# Fitting a minibinder to dihydrofolate reductase

This site on dihydrofolate reductase, from an uncultured bacterium, poses a mixed chemical problem: greasy side chains that favor burial lie beside lysines and arginines that need water or polar partners. A 93-residue helical minibinder has to accommodate both. All structures and outcomes here are computed predictions, unverified by measurement.

Target sequence: MKISFVVALPRRGVMGKNNALPWHIPEDLKHFKSITSGKPVLMGRKTYESIGRPLPNRRNIVLSRNKEKLIPGVEIVSSIEEALSLLGSVQELCVIGGAEIFKLFEDKVTHLHITWVEKDIEGDIVFDTEFPWKHFKETSKEEHLQAPIPFVYVDYERL

Starting binder: SLEKMRRAEERLRAMIEGGTPADLFNFLMDADDFDEFEDRMLNLLGESFALKADSARAGGPSPAAARRIAELKREQLALLERHERRRERLERQ

Computed backbone of the complex, before any changes:
């Protein structure tokens, strides 16, 4: 099973403050949609609450320690093992955040779809600064330096 | 369709007047494709939200940021109004 991270990061590796996704670049949001459409997405409760509803046309999995809450259109799991068991023979899982969820999947992630935002963003660290980048190799790079907020798409695969 | 145009106009106006980055995200997730008007509007809204986020982190907008945010809002409304007038002409014949 492919396990992919899909995330936009500033060059300093900080995701936005208060577990908010950095949704200020419409072209990147279209890219996110293109990568994740038709695939299961997994997110933390805070990321789900920031989005406010299930993403259309894909299986929505929310990782939360509290399973008593029923959310229409969402599958709630309490662990990575439960998520993987629920998915069975699925070809690809897209992990979309937040930082706590990325940390839990660090040892299992096989592919990274990173949008490097060429903007200095101050905030709390929400992506692991000790992420083992040396275990991944860059497989593609696409620069959008002429955009109003410059960014670069970089894909990585686990070695 | 003219009804799709009207619904998009309503959602975009709501975003101009008091929307959040989540509204932008959800608008993009709902659409199958975007025309030139929607692409231009989303780029203007994206820039506006980015400046507002930067300003909030800095404890409020600088005079330059405040001017740019106001300019962007005027551009957003002008673009939306032009689109509404075109739609209204199409509805009459």
């Amino acid at each position: 099973m492919k396990i992919s991270f899909v995330v936009a990061l500033p060059r300093r590796g900080v995701m936005g403050k208060n577990n908010a996704l950095p949704w200020h670049i419409p072209e990147d949001l279209k890219h996110f949609k293109s990568i994740t459409s038709g695939k299961p997405v997994l997110m933390g409760r805070k990321t789900y609450e920031s989005i406010g509803r299930p993403l259309p046309n894909r299986r929505n999995i929310v990782l939360s320690r509290n399973k008593e809450k029923l959310i229409p259109g969402v599958e709630i799991v309490s662990s990575i093992e439960e998520a993987l068991s629920l998915l069975g023979s699925v070809q690809e899982l897209c992990v979309i955040g937040g930082a706590e969820i990325f940390k839990l999947f660090e040892d299992k992630v096989t592919h990274l779809h990173i949008t490097w935002v060429e903007k200095d963003i101050e905030g709390d660290i929400v992506f692991d600064t000790e992420f083992p980048w040396k275990h991944f190799k860059e497989t593609s790079k696409e620069e959008h330096l002429q955009a109003p907020i410059p960014f670069v798409y970089v894909d990585y695969e686990r070695l | 369709s003219l009804e799709k145009m009207r619904r998009a106009e309503e959602r975009l106006r709501a975003m101009i007047e008091g929307g959040t980055p989540a509204d932008l995200f959800n608008f993009l997730m709902d659409a199958d494709d975007f025309d030139e008007f929607e692409d231009r509007m989303l780029n203007l809204l994206g820039e506006s939200f980015a400046l507002k986020a930067d300003s909030a982190r800095a404890g409020g907008p600088s005079p330059a940021a405040a001017r740019r945010i106001a300019e962007l809002k005027r551009e957003q409304l002008a673009l939306l109004e032009r689109h509404e007038r075109r739609r209204e002409r199409l509805e009459r014949q």

Each design is made from, and compared with, the best so far, called the parent. Edits are always in the binder, and target residues are labelled as such.

## 1. M29R+A53V

M29, in helix 2, lies against target F32, K33, L55 and P56; A53, in helix 3, grazes target H24. The predicted outcome is a large loss, with no reliable binding mode. Arginine may be repelled by target K33 and R58, though valine could also contribute.

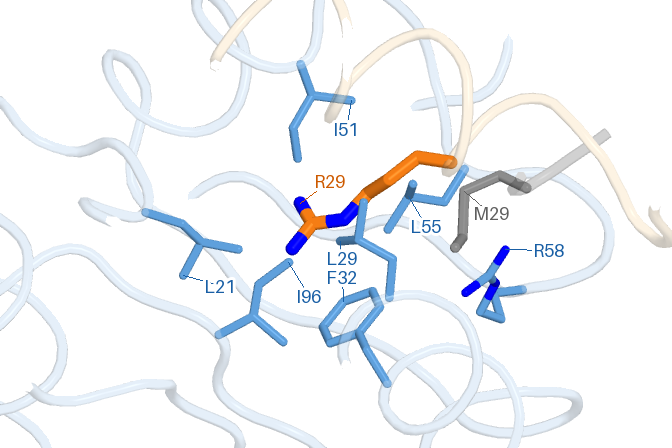
M29R near target F32, L55 and R58, with the old side chain gray, the new orange and target residues blue. Here and below, any dashes link polar atoms that lie close in one sampled model; the text goes by what most predictions agree on, which may be fewer bonds.

## 2. M29L+D39L

M29 is edited again, along with D39, which forms a salt bridge from helix 3 to target K30. This form is predicted to grip far less tightly, and finds no convincing placement. Leucine cannot keep the salt bridge, and its branching may fit poorly at 29.

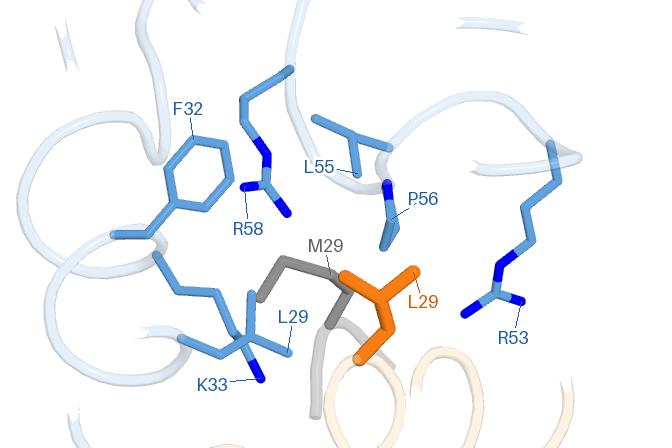
M29L beside target F32, K33, L55 and P56.

## 3. D30E+L42A

D30, in helix 2, pairs with target R53; L42, in helix 3, rests on target P26. Binding is expected to decrease. E30 keeps the bridge and reaches target P56, and A42 still meets target P26, but binder N26 loses its hydrogen bonds to target R53. The longer acid may displace that arginine.

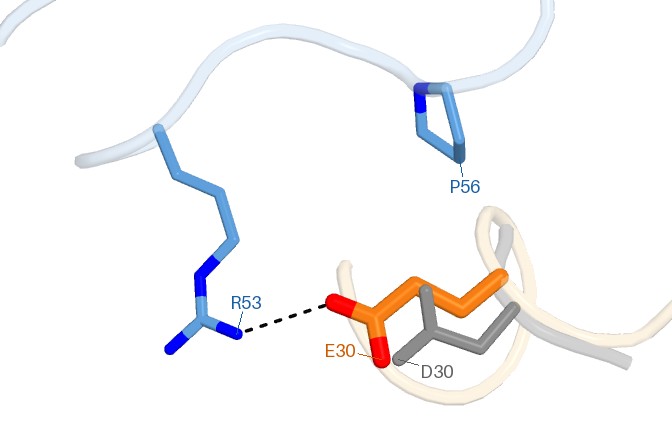
D30E with target R53 and P56.

## 4. F25I+A53S

F25, in helix 2, nestles among target L29, F32, I51 and L55; A53 skims target H24. The pair underperforms the parent in the model. I25 reaches only target W23 and L29, S53 stays marginal, and binder N26 loses its bond to target I51. Isoleucine probably underfills the hydrophobic pocket.

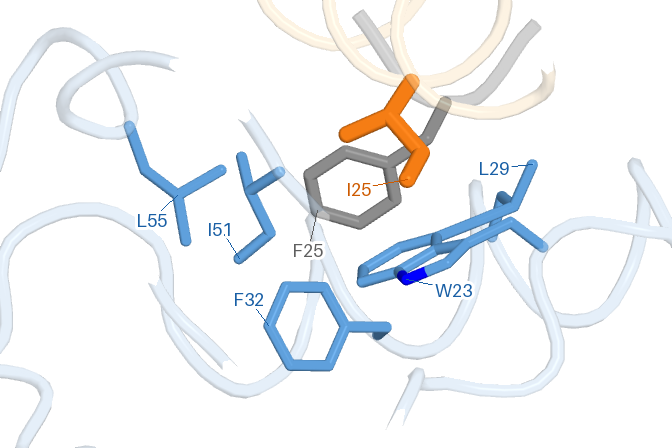
F25I among target W23, L29, F32, I51 and L55.

## 5. N26I+L28K

In helix 2, N26 hydrogen-bonds to target R53 and the backbone of target I51, while L28 covers target P26, L29 and K30. The computed result is a large loss, leaving no dependable complex. Isoleucine has no polar side chain to offer, and lysine brings like charge toward target K30; either could be responsible.

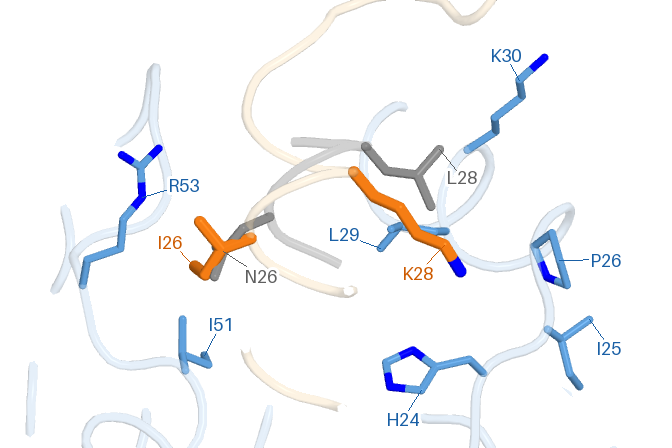
N26I+L28K near target P26, L29, K30, I51 and R53.

## 6. L24M+F34P

L24, in helix 2, only brushes target L29; F34, in the following loop, leans on target K30. This form is predicted to grip more tightly and becomes the parent. M24 spreads across target H24, P26 and L29, while P34 still meets target K30. Methionine's flexible reach plausibly helps, but proline may also steady the loop.

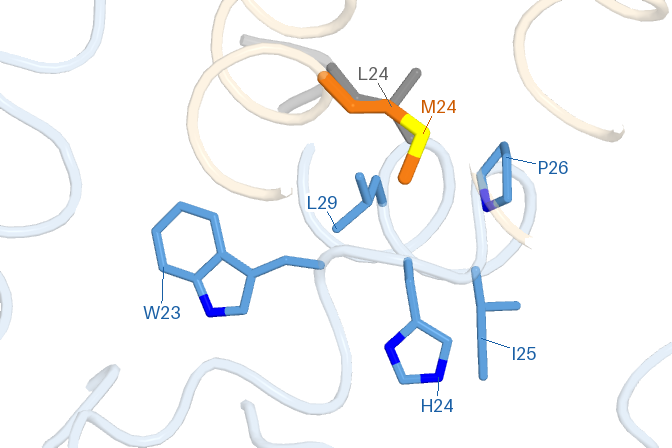
L24M with target H24, P26 and L29.

## 7. L28V

L28 contacts target P26, L29 and K30, and its backbone hydrogen-bonds to target K33. Binding is expected to increase, so L28V is carried forward. Valine gives up target P26 and keeps the rest. The contacts alone do not explain the gain; a compact side chain may let the helix seat more comfortably.

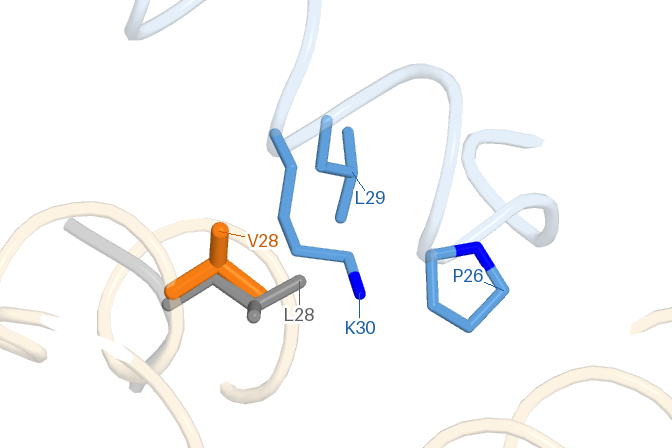
L28V beside target P26, L29 and K30.

## 8. M29Q+A31V

M29 lies against target F32, K33, L55 and P56; loop residue A31 bonds to target K33 through its backbone. The pair outperforms the parent in the model, and both edits stay. Q29 lets go of target L55 but adds a hydrogen bond to target R58. V31 keeps the backbone bond, and binder D32 gains a salt bridge to target K33. A neutral amide seems suited to this pocket's charged rim, though neither edit is tested alone.

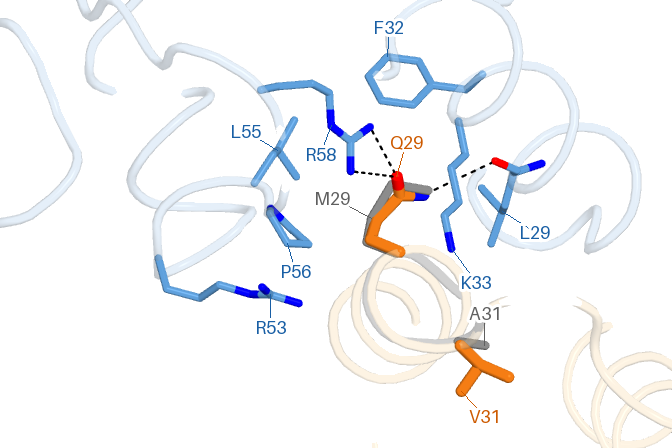
M29Q+A31V with target F32, K33, P56 and R58.

## 9. N26R+P34F

N26 bonds to target I51 and R53, and P34 now barely reaches target K30. The predicted outcome is a wash, so the parent stays. R26 keeps the bond to the backbone of target I51 and a backbone bond with target R53, losing the other bond to that arginine. F34 restores fuller contact with target K30. Both edits may be tolerated, or their effects may cancel.

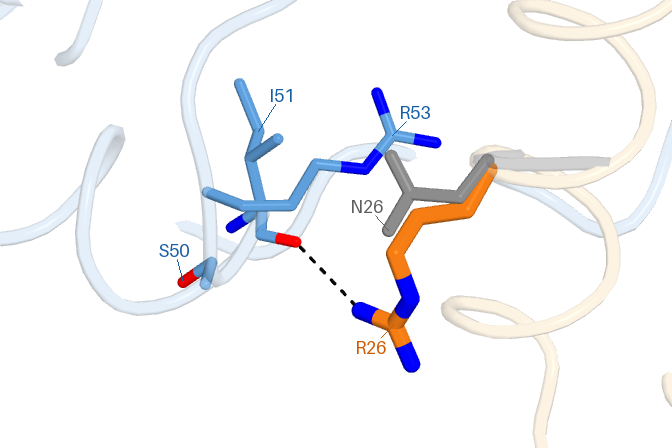
N26R near target S50, I51 and R53.

## 10. N26Y+A50L

N26 links target I51 and R53, while A50, in helix 3, sits against target H24. This form is predicted to grip much less tightly. Y26 lies along target I51, R53, P54 and L55, bonding to the backbones of target R53 and P54 but no longer I51. L50 adds target I149. Meanwhile binder Q29 loses target F32 and binder F49 loses target H24, suggesting that the added bulk shifts both helices.

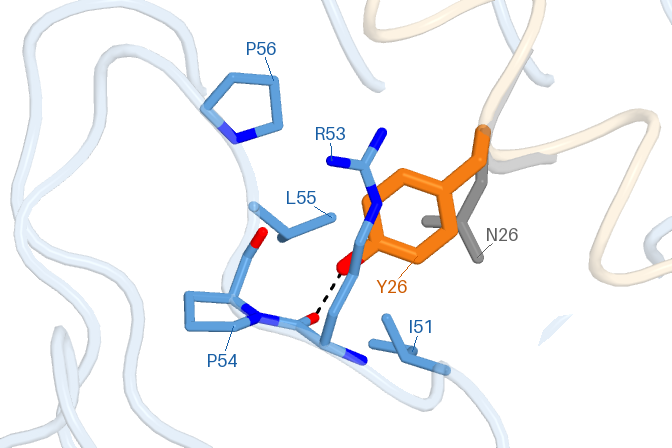
N26Y along target I51, R53, P54 and L55.

## 11. F25I+L42D

F25 now touches target W23 as well as L29, F32, I51 and L55; L42 rests on target P26. Binding is expected to fall sharply, with no trustworthy arrangement emerging. Beyond the smaller pocket residue, aspartate likely pays to shed water against a nonpolar proline.

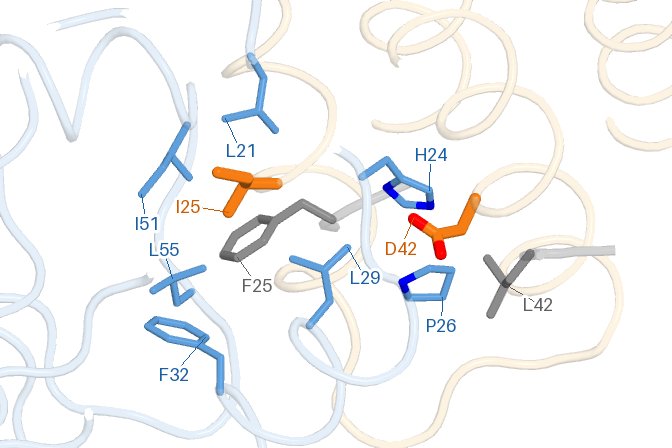
F25I+L42D near target P26, L29, F32, I51 and L55.

## 12. F25W+F49M

F25 occupies the hydrophobic pocket, and F49, in helix 3, contacts target H24. The pair falls far short of the parent in the model. W25 keeps the pocket contacts but trades target W23 for H24, while M49 leaves target H24 and just grazes W23. Binder Q29 slips off target K33 toward L55. The larger ring may reposition the binder, or losing F49 may loosen helix 3.

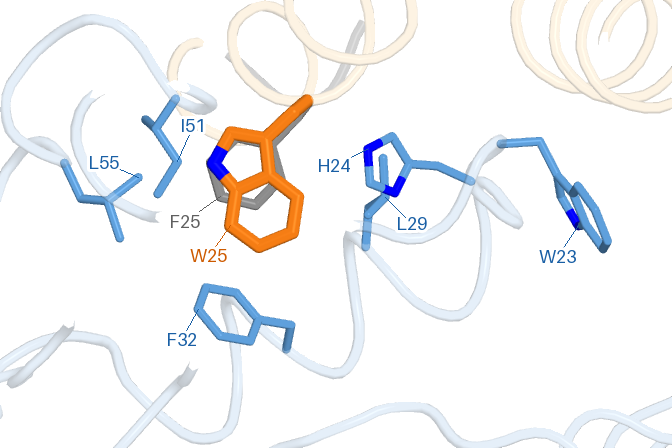
F25W among target H24, L29, F32, I51 and L55.

## 13. V28A

V28 touches target L29 and K30, with a backbone bond to target K33. The computed outcome is a loss. A28 retains only target L29, and binder Q29 no longer lies against target K33. A lone methyl group is probably too little to support this end of the helix.

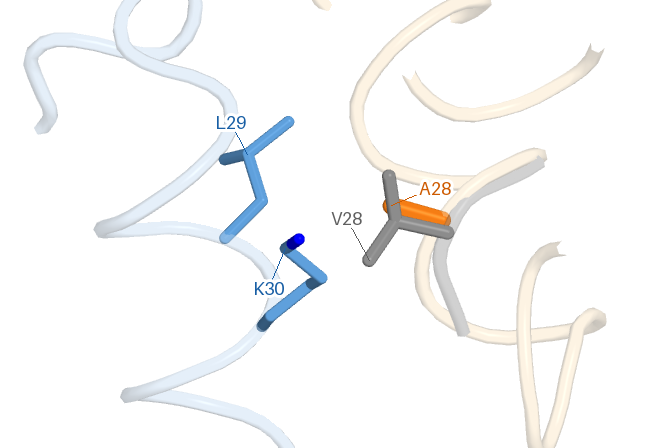
V28A with target L29 and K30.

## 14. V28R+G46L

V28 sits by target L29 and K30; G46, in helix 3, lightly touches target H24. This form is predicted to grip far less tightly and has no credible docking. Arginine, like lysine earlier, puts a long cation near target K30, while leucine may crowd the space glycine leaves.

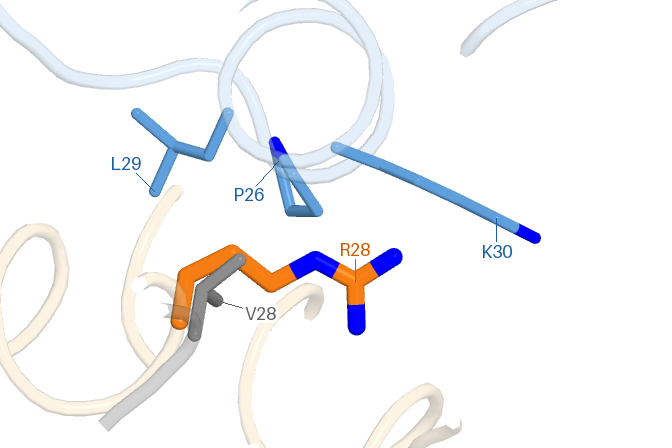
V28R near target P26, L29 and K30.

## 15. M24Y

In the current parent, M24 contacts target H24 and L29. Binding is expected to drop steeply. Y24 keeps only target L29, while binder L42 loses target P26 and binder Q29 loses side-on contact with target K33. A rigid ring probably cannot follow the surface as methionine does, and pushes neighboring contacts apart.

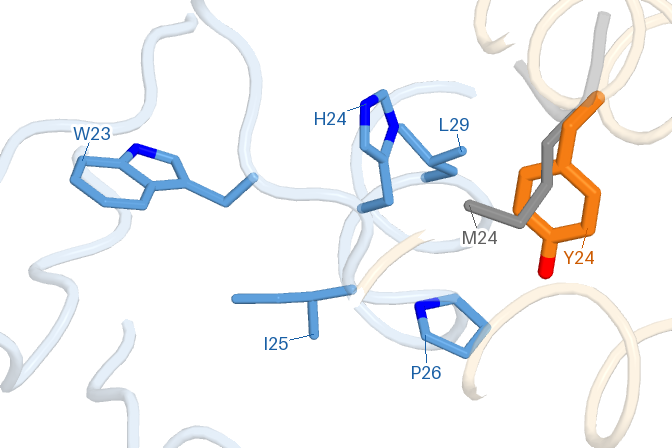
M24Y beside target H24, P26 and L29.

## 16. V28F+D39E

V28 meets target L29 and K30, and D39 pairs with that same lysine. The pair underperforms the parent by a wide margin in the model. F28 keeps valine's contacts and adds target P26, and E39 retains the bridge, so the contacts offer no clear cause. Crowding at 28 would fit valine's advantage over leucine, but the longer acid may matter too.

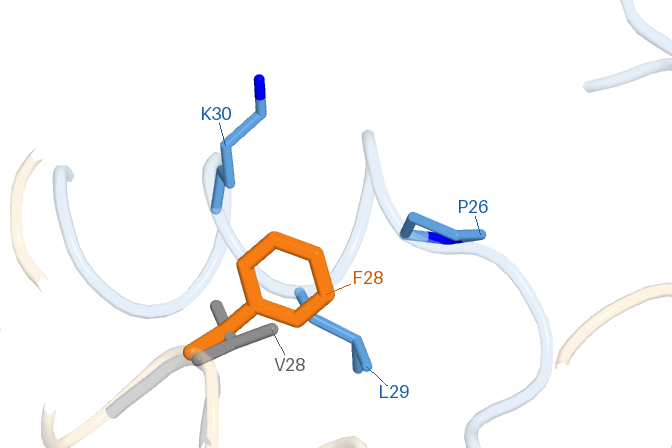
V28F with target P26, L29 and K30.

## The resulting binder

The best overall is design 8, carrying L24M+L28V+M29Q+A31V+F34P. It is predicted to bind far better than the start, with a confidently modelled interface.

Final binder: SLEKMRRAEERLRAMIEGGTPADMFNFVQDVDDPDEFEDRMLNLLGESFALKADSARAGGPSPAAARRIAELKREQLALLERHERRRERLERQ

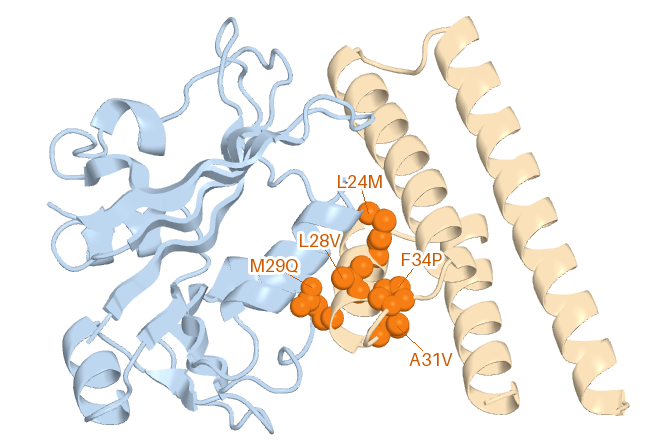
The final complex, with the target pale blue, the binder pale orange and side chains that differ from the start as orange spheres.

## What this target wants

The predictions favor a closely fitted hydrophobic core on binder helix 2. Phenylalanine at 25 fills the pocket of target W23, L29, F32, I51 and L55. Position 24 prefers flexible methionine to tyrosine, and 28 prefers valine to both alanine and leucine.

Around that core, they favor polar partners for the target's basic residues. Binder N26 bonds to target I51 and R53, with arginine a possible substitute, and Q29 reaches target R58. Binder D30, D32, D39 and D54 pair with target R53, K33, K30 and K119, respectively, and the backbone at 28, 29 and 31 holds target K33. On helix 3, nonpolar L42 covers target P26, while F49 and A50 meet target H24.

The modelled results argue against positive charge at 28 or 29, aromatic rings at 24, 26 or 28, resizing F25, and an acid at 42, although most of these warnings come from paired edits. Extra contacts are no guarantee of better predicted binding, especially when they displace existing ones.